Interviewer: This site on inorganic triphosphatase mixes oily and aromatic side chains with charged ones, so a partner has to displace water without leaving polar groups stranded. Our candidate is an 87-residue minibinder.

The target sequence is: MGVEIERKFLVQGSAWKTLGEPVFFRQGYLSSQKERTVRVRIEGERAVITIKSKSVGATRGEWEYPIPVADAAELLDGLCEQPLIEKYRRKIAVGAHVWEVDEFLGANAGLVVAEIELGAEDEAFDQPDWVSDEVTDDARYYNSNLIRHPYCNW

The starting binder is: QTEEEDAQEDKNIFVDELVPLMKEFNAALAQGGPPAVRRHRRHRRHHRHGGEPTEEELAYLTREIRRLRRRHRRRARRRALLRALAQ

Backbone model:
């Protein structure tokens, strides 16, 4: 099947803050329209610009190209739809899996979400002490909804 | 008419210019490289495009994006001047 399975959790305590290296993410959309999505994202010291478009050609899903970080910052600040998503992402190894812990900033400040990618729906994984409630199916935590209804307005 | 409406219109124009540029760039990568480097169009024997563009191809895209950004800034400056004069 080759389907990526991702589960999303809240975190508790502060132990996760000393695990992994935080990487600053800043992202936004030059266009969020379904047939012409253009995203700009800074990931630490690199940046990418992504265009997504669907066509009958089936193999043309997404194009992603690195751009200079300074150029990405100018696009994010001056042209992207507001608000942006800003967060620190930590990759934390636990057993045979890597958790991505996103500590949100700005309008979503105070929100911390941990994600784990699994190879199968029933794959076992260790839950570290800093992982709490599962929110995989809670739409409030979707990135698209965090943009339109940020945590500060819950 | 407002400052916010002008900014949104200018952004929409920028996106309308950028999207075809990126699509043409990606299509050119599939065909063996972007067409804009006519000074070095003499050879394509060892073109590799397994999903990652060359440094030359990235520099071309960067220059084109920067050109569109300059056009956008010039357009925004012109609108601000016209608005100030209308007051």
């Amino acid at each position: 099947m080759g389907v990526e399975i991702e589960r999303k959790f809240l975190v508790q305590g502060s132990a996760w803050k000393t695990l992994g290296e935080p990487v600053f993410f800043r992202q936004g959309y030059l266009s969020s329209q379904k047939e012409r999505t253009v995203r700009v994202r800074i990931e630490g010291e690199r940046a990418v610009i992504t265009i997504k478009s669907k066509s009958v050609g089936a193999t043309r899903g997404e194009w992603e190209y690195p751009i200079p970080v300074a150029d990405a910052a100018e696009l994010l600040d001056g042209l992207c739809e507001q608000p942006l998503i800003e967060k620190y992402r930590r990759k934390i190894a636990v057993g045979a899996h890597v958790w991505e812990v996103d500590e949100f900033l700005g309008a979503n400040a105070g929100l911390v979400v941990a994600e784990i990618e699994l190879g199968a729906e029933d794959e076992a994984f260790d839950q570290p002490d800093w992982v709490s409630d599962e929110v995989t199916d809670d739409a409030r935590y979707y990135n698209s909804n965090l943009i339109r209804h940020p945590y500060c307005n819950w | 008419q407002t400052e916010e409406e002008d900014a949104q219109e200018d952004k929409n124009i920028f996106v309308d210019e950028l999207v075809p540029l990126m699509k043409e760039f990606n299509a050119a990568l599939a065909q063996g490289g972007p067409p804009a480097v006519r000074r070095h169009r003499r050879h394509r024997r060892h073109h590799r495009h397994g999903g990652e563009p060359t440094e030359e191809e990235l520099a071309y895209l960067t220059r084109e994006i920067r050109r569109l950004r300059r056009r956008h800034r010039r357009r925004a400056r012109r609108r601000a001047l016209l608005r100030a004069l209308a007051q």

Designer: The structures and binding effects are all computed estimates, untested by experiment. Every substitution is in the binder, and each mutant is compared with the baseline, the best design so far. The starting binder has no reliable placement on the target, so its contacts are unknown.

Interviewer: Suppose the baseline acquires arginine 69 to asparagine, in helix 2. Which way would binding move?

Designer: Downward, the prediction says. The side chain becomes shorter and neutral, but this mutant has no dependable placement either, so contacts offer no explanation.

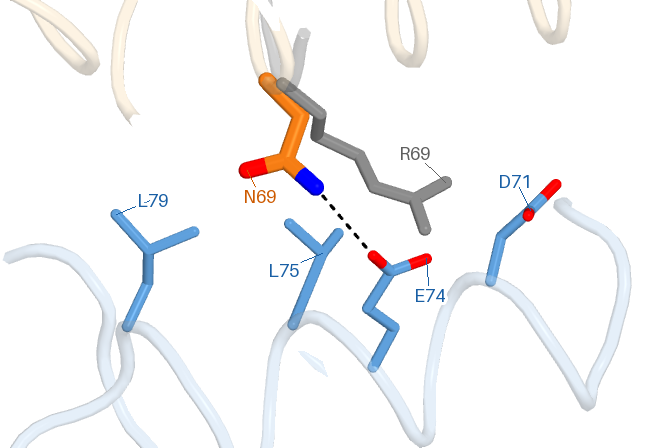
Arginine 69 to asparagine, with the old side chain gray, the new one orange, and target Asp71, Glu74, Leu75 and Leu79 blue. The close-ups each come from a single predicted structure, whose polar contacts are dashed; the discussion ignores those that don't recur across predictions.

Interviewer: What happens to affinity with methionine 22 to alanine in helix 1 and threonine 62 to tyrosine in helix 2?

Designer: Predicted affinity falls. One side chain shrinks while the other grows, and with the docking still uncertain, I can't tell which matters.

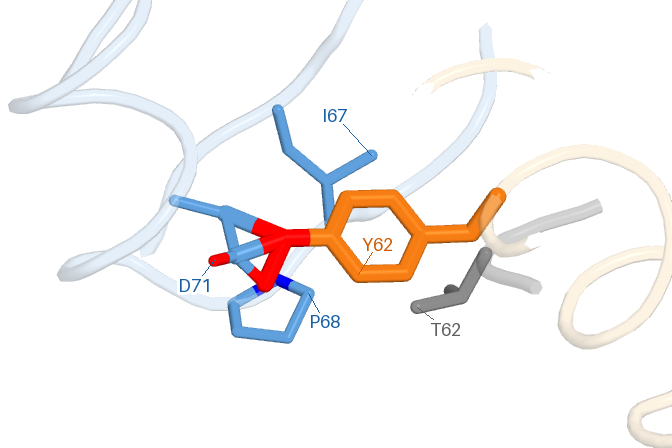
Threonine 62 to tyrosine, with target Ile67, Pro68 and Asp71.

Interviewer: Does phenylalanine 14 to isoleucine, in helix 1, retain, exceed or fall short of the baseline's binding?

Designer: It is predicted to fall short. Both residues are hydrophobic, so the ring's size or shape may matter, though there are no trustworthy contacts to confirm that.

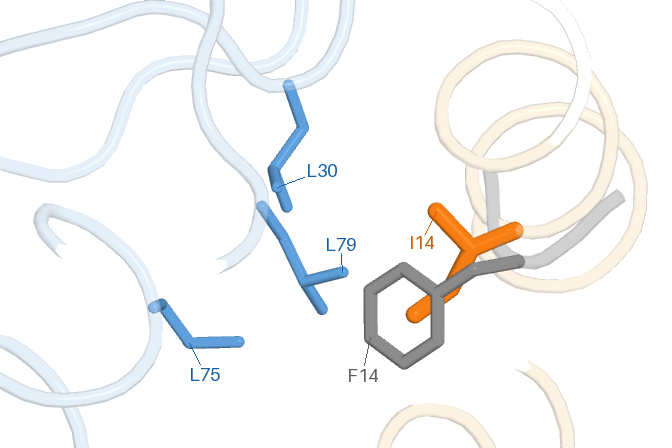
Phenylalanine 14 to isoleucine, with target Leu30, Leu75 and Leu79.

Interviewer: Is methionine 22 to tyrosine, with arginine 66 to isoleucine in helix 2, an upgrade or a downgrade?

Designer: A predicted downgrade. The complex remains poorly defined, and neither substitution can be singled out.

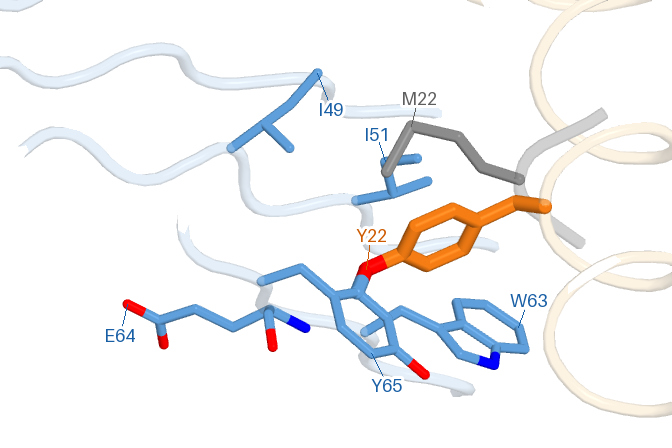
Methionine 22 to tyrosine, with target Ile49, Ile51, Trp63 and Tyr65.

Interviewer: Weaker or stronger: phenylalanine 14 to valine, plus leucine 58 to phenylalanine and arginine 66 to lysine in helix 2?

Designer: Weaker in the model, with no settled placement. Losing the ring at 14 may hurt again, but the other substitutions could also contribute.

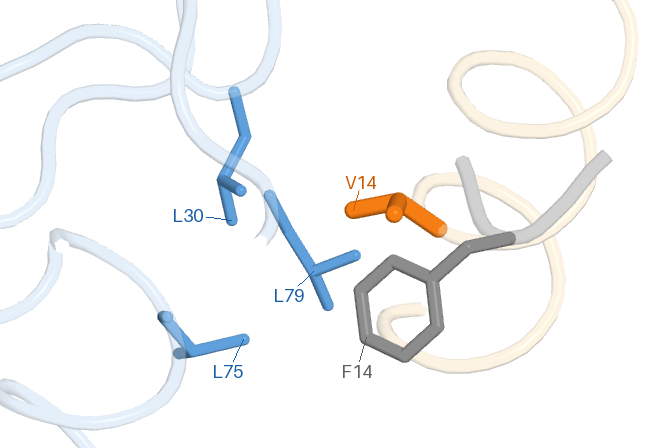
Phenylalanine 14 to valine, with target Leu30, Leu75 and Leu79.

Interviewer: Take lysine 11 to proline in helix 1, asparagine 26 to tyrosine in the loop, and arginine 69 to histidine. Does the modelled complex tighten or loosen?

Designer: It loosens. Proline tends to disrupt helices, a plausible cause, but the geometry is too uncertain to tell.

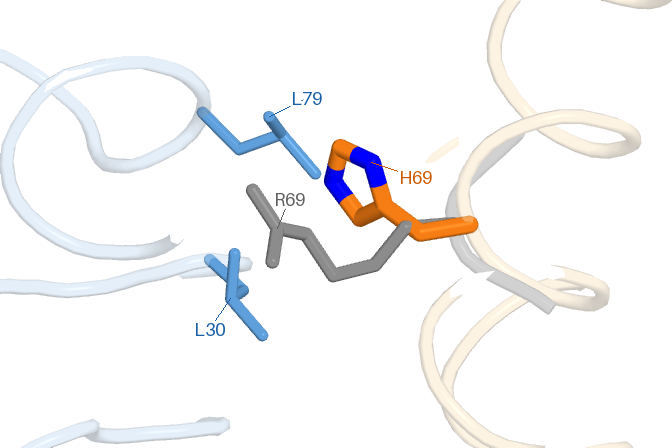
Arginine 69 to histidine, with the baseline overlaid on the mutant and target Leu30 and Leu79 drawn.

Interviewer: If the baseline gains lysine 11 to histidine and valine 19 to methionine, both in helix 1, where would binding go?

Designer: Most likely down, by the calculation. No credible interface emerges to show why.

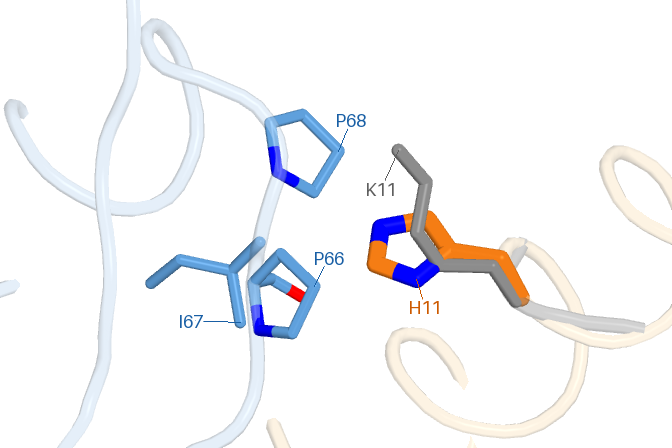
Lysine 11 to histidine, with the baseline overlaid on the mutant and target Pro66, Ile67 and Pro68 drawn.

Interviewer: What does asparagine 26 to phenylalanine do to affinity?

Designer: Computed affinity falls. This loop position may not suit a bulky ring, although the mutant's contacts remain unknown.

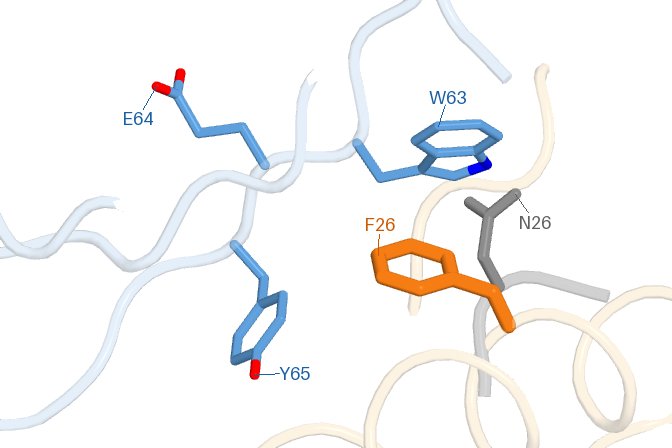
Asparagine 26 to phenylalanine, with target Trp63, Glu64 and Tyr65.

Interviewer: Pair asparagine 26 to phenylalanine with valine 15 to isoleucine, in helix 1. Does that match, exceed or fall short of the baseline?

Designer: Predicted binding falls short. The slightly larger residue at 15 neither rescues the loop substitution nor settles the docking.

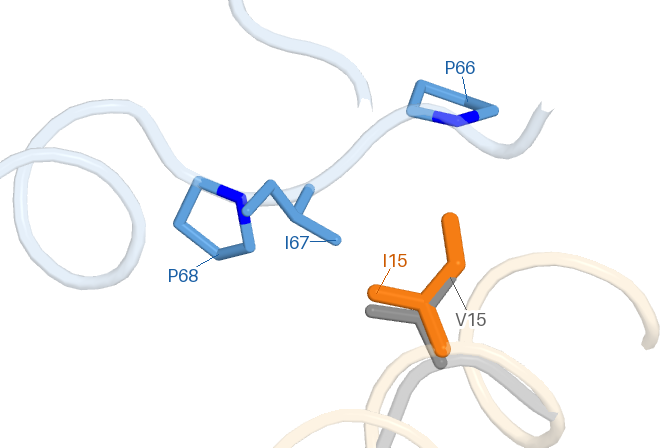
Valine 15 to isoleucine, with the baseline overlaid on the mutant and target Pro66, Ile67 and Pro68 drawn.

Interviewer: Upgrade or downgrade: proline 53 to leucine in the loop, with arginine 66 to phenylalanine?

Designer: A computed downgrade, for reasons the uncertain structure doesn't reveal. The starting binder is still the baseline.

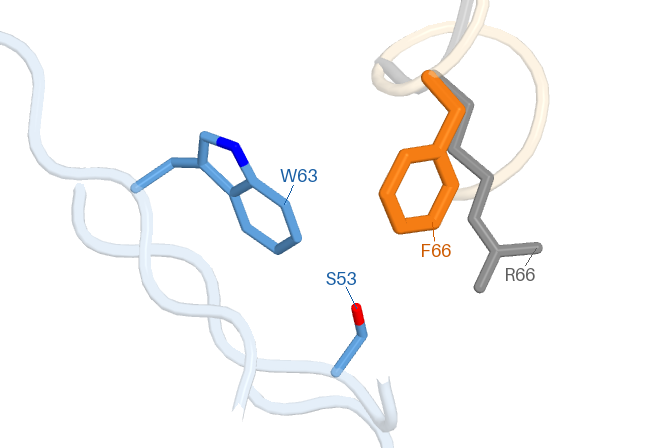
Arginine 66 to phenylalanine, with the baseline overlaid on the mutant and target Ser53 and Trp63 drawn.

Interviewer: Is binding weaker or stronger with leucine 58 to methionine, threonine 62 to isoleucine and arginine 69 to methionine, all in helix 2?

Designer: Stronger, as modelled, and this becomes the baseline. The binder now has a credible placement. Its Met58 rests against target Tyr65 and Pro66, Ile62 against target Pro68, and Met69 against target Asp71, Glu74 and Leu75. A more hydrophobic helix face probably suits this stretch, but no single substitution can claim the gain.

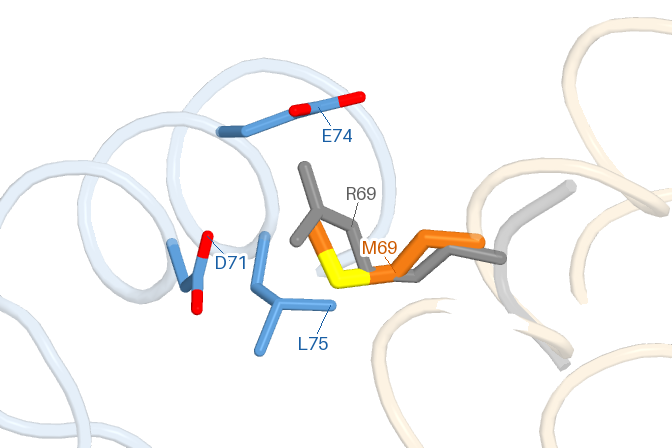
Arginine 69 to methionine, with target Asp71, Glu74 and Leu75.

Interviewer: Binder Lys11 lies against target Leu79. Does lysine 11 to arginine tighten or loosen the modelled complex?

Designer: It tightens it greatly and is carried forward. Arg11 touches target Leu30, Leu79, Cys80 and Glu81, and hydrogen-bonds to the Leu79 backbone. The charge is unchanged, so arginine's reach and flat, hydrogen-bonding guanidinium group probably make the difference. Elsewhere, binder Val15 gains contact with target Ser31, while binder Lys23 now meets target Trp63 and hydrogen-bonds to target Ser53.

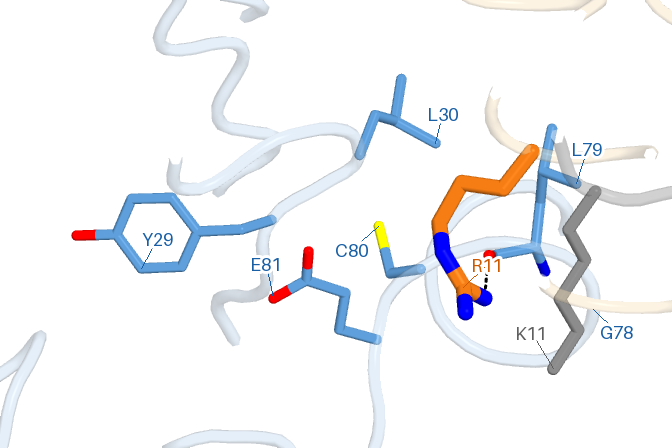
Lysine 11 to arginine, with target Leu30, Leu79, Cys80 and Glu81.

Interviewer: Binder Ile62 touches target Ile67 and Pro68, and binder Arg66 forms a salt bridge with target Asp71. With isoleucine 62 to histidine and arginine 66 to asparagine, which way would binding move?

Designer: Probably nowhere. The prediction is about flat, so the baseline stays. His62 keeps both contacts and hydrogen-bonds to the backbone of target Pro66, while Asn66 hydrogen-bonds to target Asp71. Binder Leu18 reaches target Ile49, but binder Asn26 loses its hydrogen bond to target Trp63. The gains and losses may cancel.

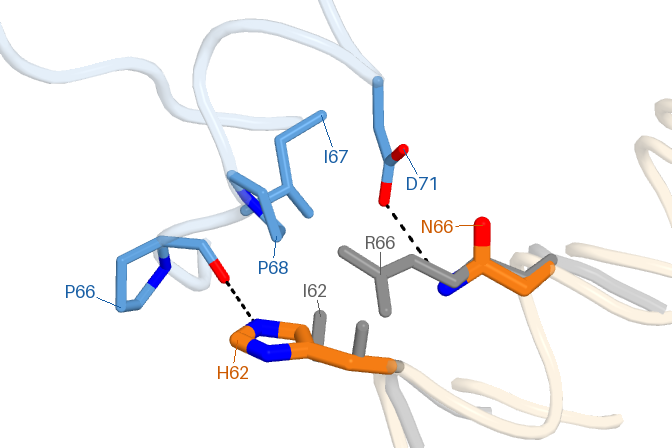
Isoleucine 62 to histidine and arginine 66 to asparagine, with target Pro66, Ile67, Pro68 and Asp71.

Interviewer: In helix 1, binder Asp10 grazes target Leu79, and Asp16 forms a salt bridge with target Arg36. Binder Met69 sits against target Asp71, Glu74 and Leu75. What happens to affinity with aspartate 10 to asparagine, aspartate 16 to isoleucine and methionine 69 to lysine?

Designer: Predicted affinity falls sharply, so the baseline stands. The binder no longer docks convincingly. Removing the salt bridge or putting a charge beside target Leu75 could be responsible, but the effects can't be separated.

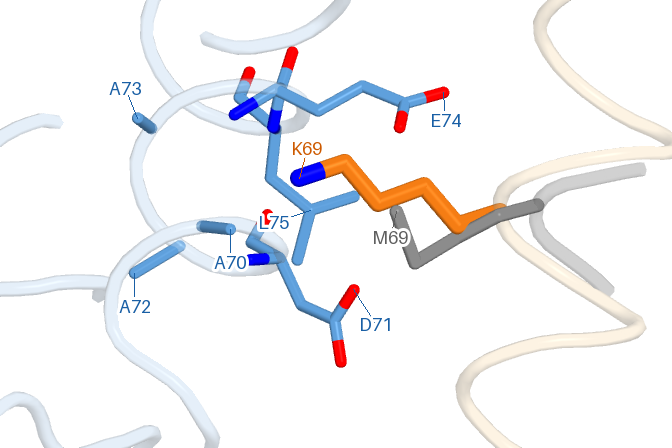
Methionine 69 to lysine, with the mutant overlaid on the baseline and target Asp71, Glu74 and Leu75 drawn.

Interviewer: Binder Asn26 touches and hydrogen-bonds to target Trp63 and Tyr65, and binder Ile62 contacts target Ile67 and Pro68. Does asparagine 26 to proline, with isoleucine 62 to threonine, retain, exceed or fall short of the baseline's binding?

Designer: It exceeds it in the prediction, and both substitutions are kept. Pro26 hydrogen-bonds through its backbone to target Tyr65, and the restored Thr62 touches only target Pro68. Binder Leu18 gains target Ile49, while binder Val15 loses target Arg36 and binder Met58 loses target Tyr65. These contacts don't explain the improvement. Proline may stiffen the loop helpfully, but its effect isn't isolated.

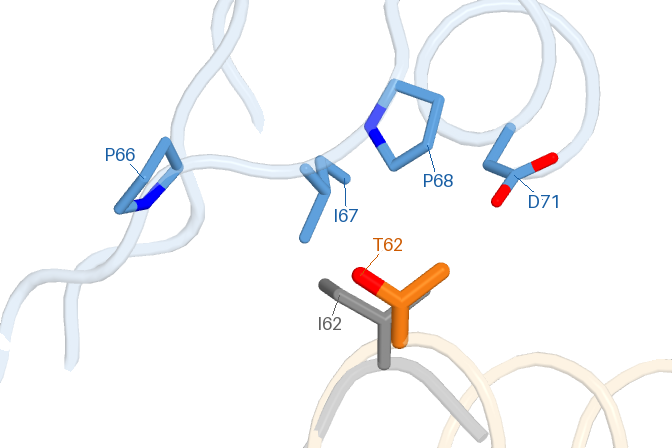
Isoleucine 62 to threonine, with target Pro66, Ile67, Pro68 and Asp71.

Interviewer: Binder Lys23, in helix 1, engages target Ser53 and Trp63. In helix 2, Ile65 brushes target Ile49 and Ile67, and Met69 meets target Asp71, Glu74 and Leu75. Upgrade or downgrade: lysine 23 to arginine, isoleucine 65 to glycine and methionine 69 to glutamate?

Designer: A large predicted downgrade, and none is kept. The placement becomes unreliable. Glycine may destabilize the helix, and glutamate may repel the target's two nearby acids, while the part played by Arg23 is unknown.

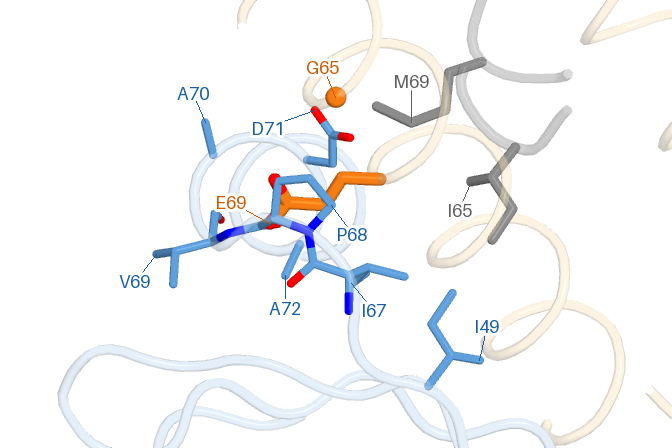
Methionine 69 to glutamate and isoleucine 65 to glycine, with the mutant overlaid on the baseline and target Ile49, Ile67, Pro68 and Asp71 drawn.

Interviewer: Binder Lys23 hydrogen-bonds to target Ser53 and, like Ala27 in the binder's loop, touches target Trp63. Binder Arg73, in helix 2, forms a salt bridge with target Glu74. Weaker or stronger: lysine 23 to alanine, alanine 27 to glutamine and arginine 73 to proline?

Designer: Much weaker in the model, so the baseline holds. Ala23 still touches target Trp63 but loses the hydrogen bond, Gln27 only skims that ring, and Pro73 makes no consistent contact. The binder shifts, its Val15 gaining target Val38 and its His72 losing target Leu79. Lost polar bonds and a proline within the helix are plausible causes.

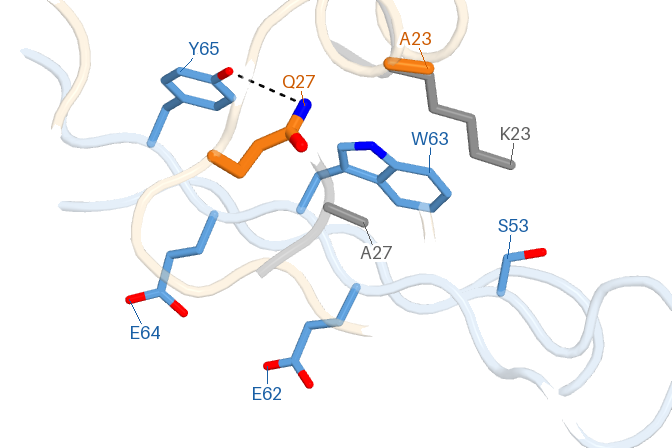
Lysine 23 to alanine and alanine 27 to glutamine, with target Ser53, Glu62, Trp63 and Tyr65.

Interviewer: Which design comes out best overall?

Designer: The one carrying lysine 11 to arginine, asparagine 26 to proline, leucine 58 to methionine and arginine 69 to methionine. Its interface is confidently modelled, and its predicted binding is far better than the starting binder's.

Its sequence is: QTEEEDAQEDRNIFVDELVPLMKEFPAALAQGGPPAVRRHRRHRRHHRHGGEPTEEEMAYLTREIRRLMRRHRRRARRRALLRALAQ

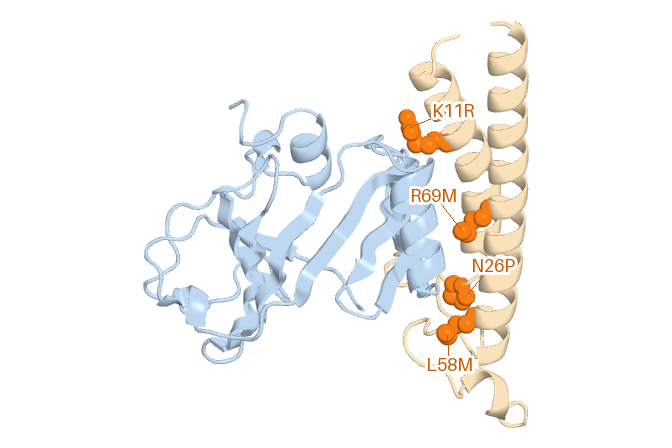
The whole final complex, with the target pale blue, the binder pale orange, and side chains that differ from the start as orange spheres.

Interviewer: What does this target want from a binder?

Designer: The predictions most clearly favor arginine at 11, reaching the backbone of target Leu79. Along helix 1, the favored interface is largely hydrophobic: Phe14 meets target Leu30, Leu75 and Leu79, while Leu18, Val19 and Met22 together cover target Ile49 and Ile51. The binder's loop, with proline at 26, offers backbone hydrogen bonds to target Glu62, Trp63 and Tyr65.

On helix 2, they favor flexible, nonpolar methionines at 58 and 69, though these only appear together, while position 62 accommodates several side chains. The best model also pairs binder Asp16 with target Arg36, Lys23 with target Ser53, Arg66 with target Asp71, and Arg73 with target Glu74.

The predictions disfavor smaller branched residues at 14, aromatic rings at 26, and polar or charged residues at 69. They also argue against proline or glycine within the helices and against losing the salt bridges at 16 and 73, although that evidence comes only from combined substitutions.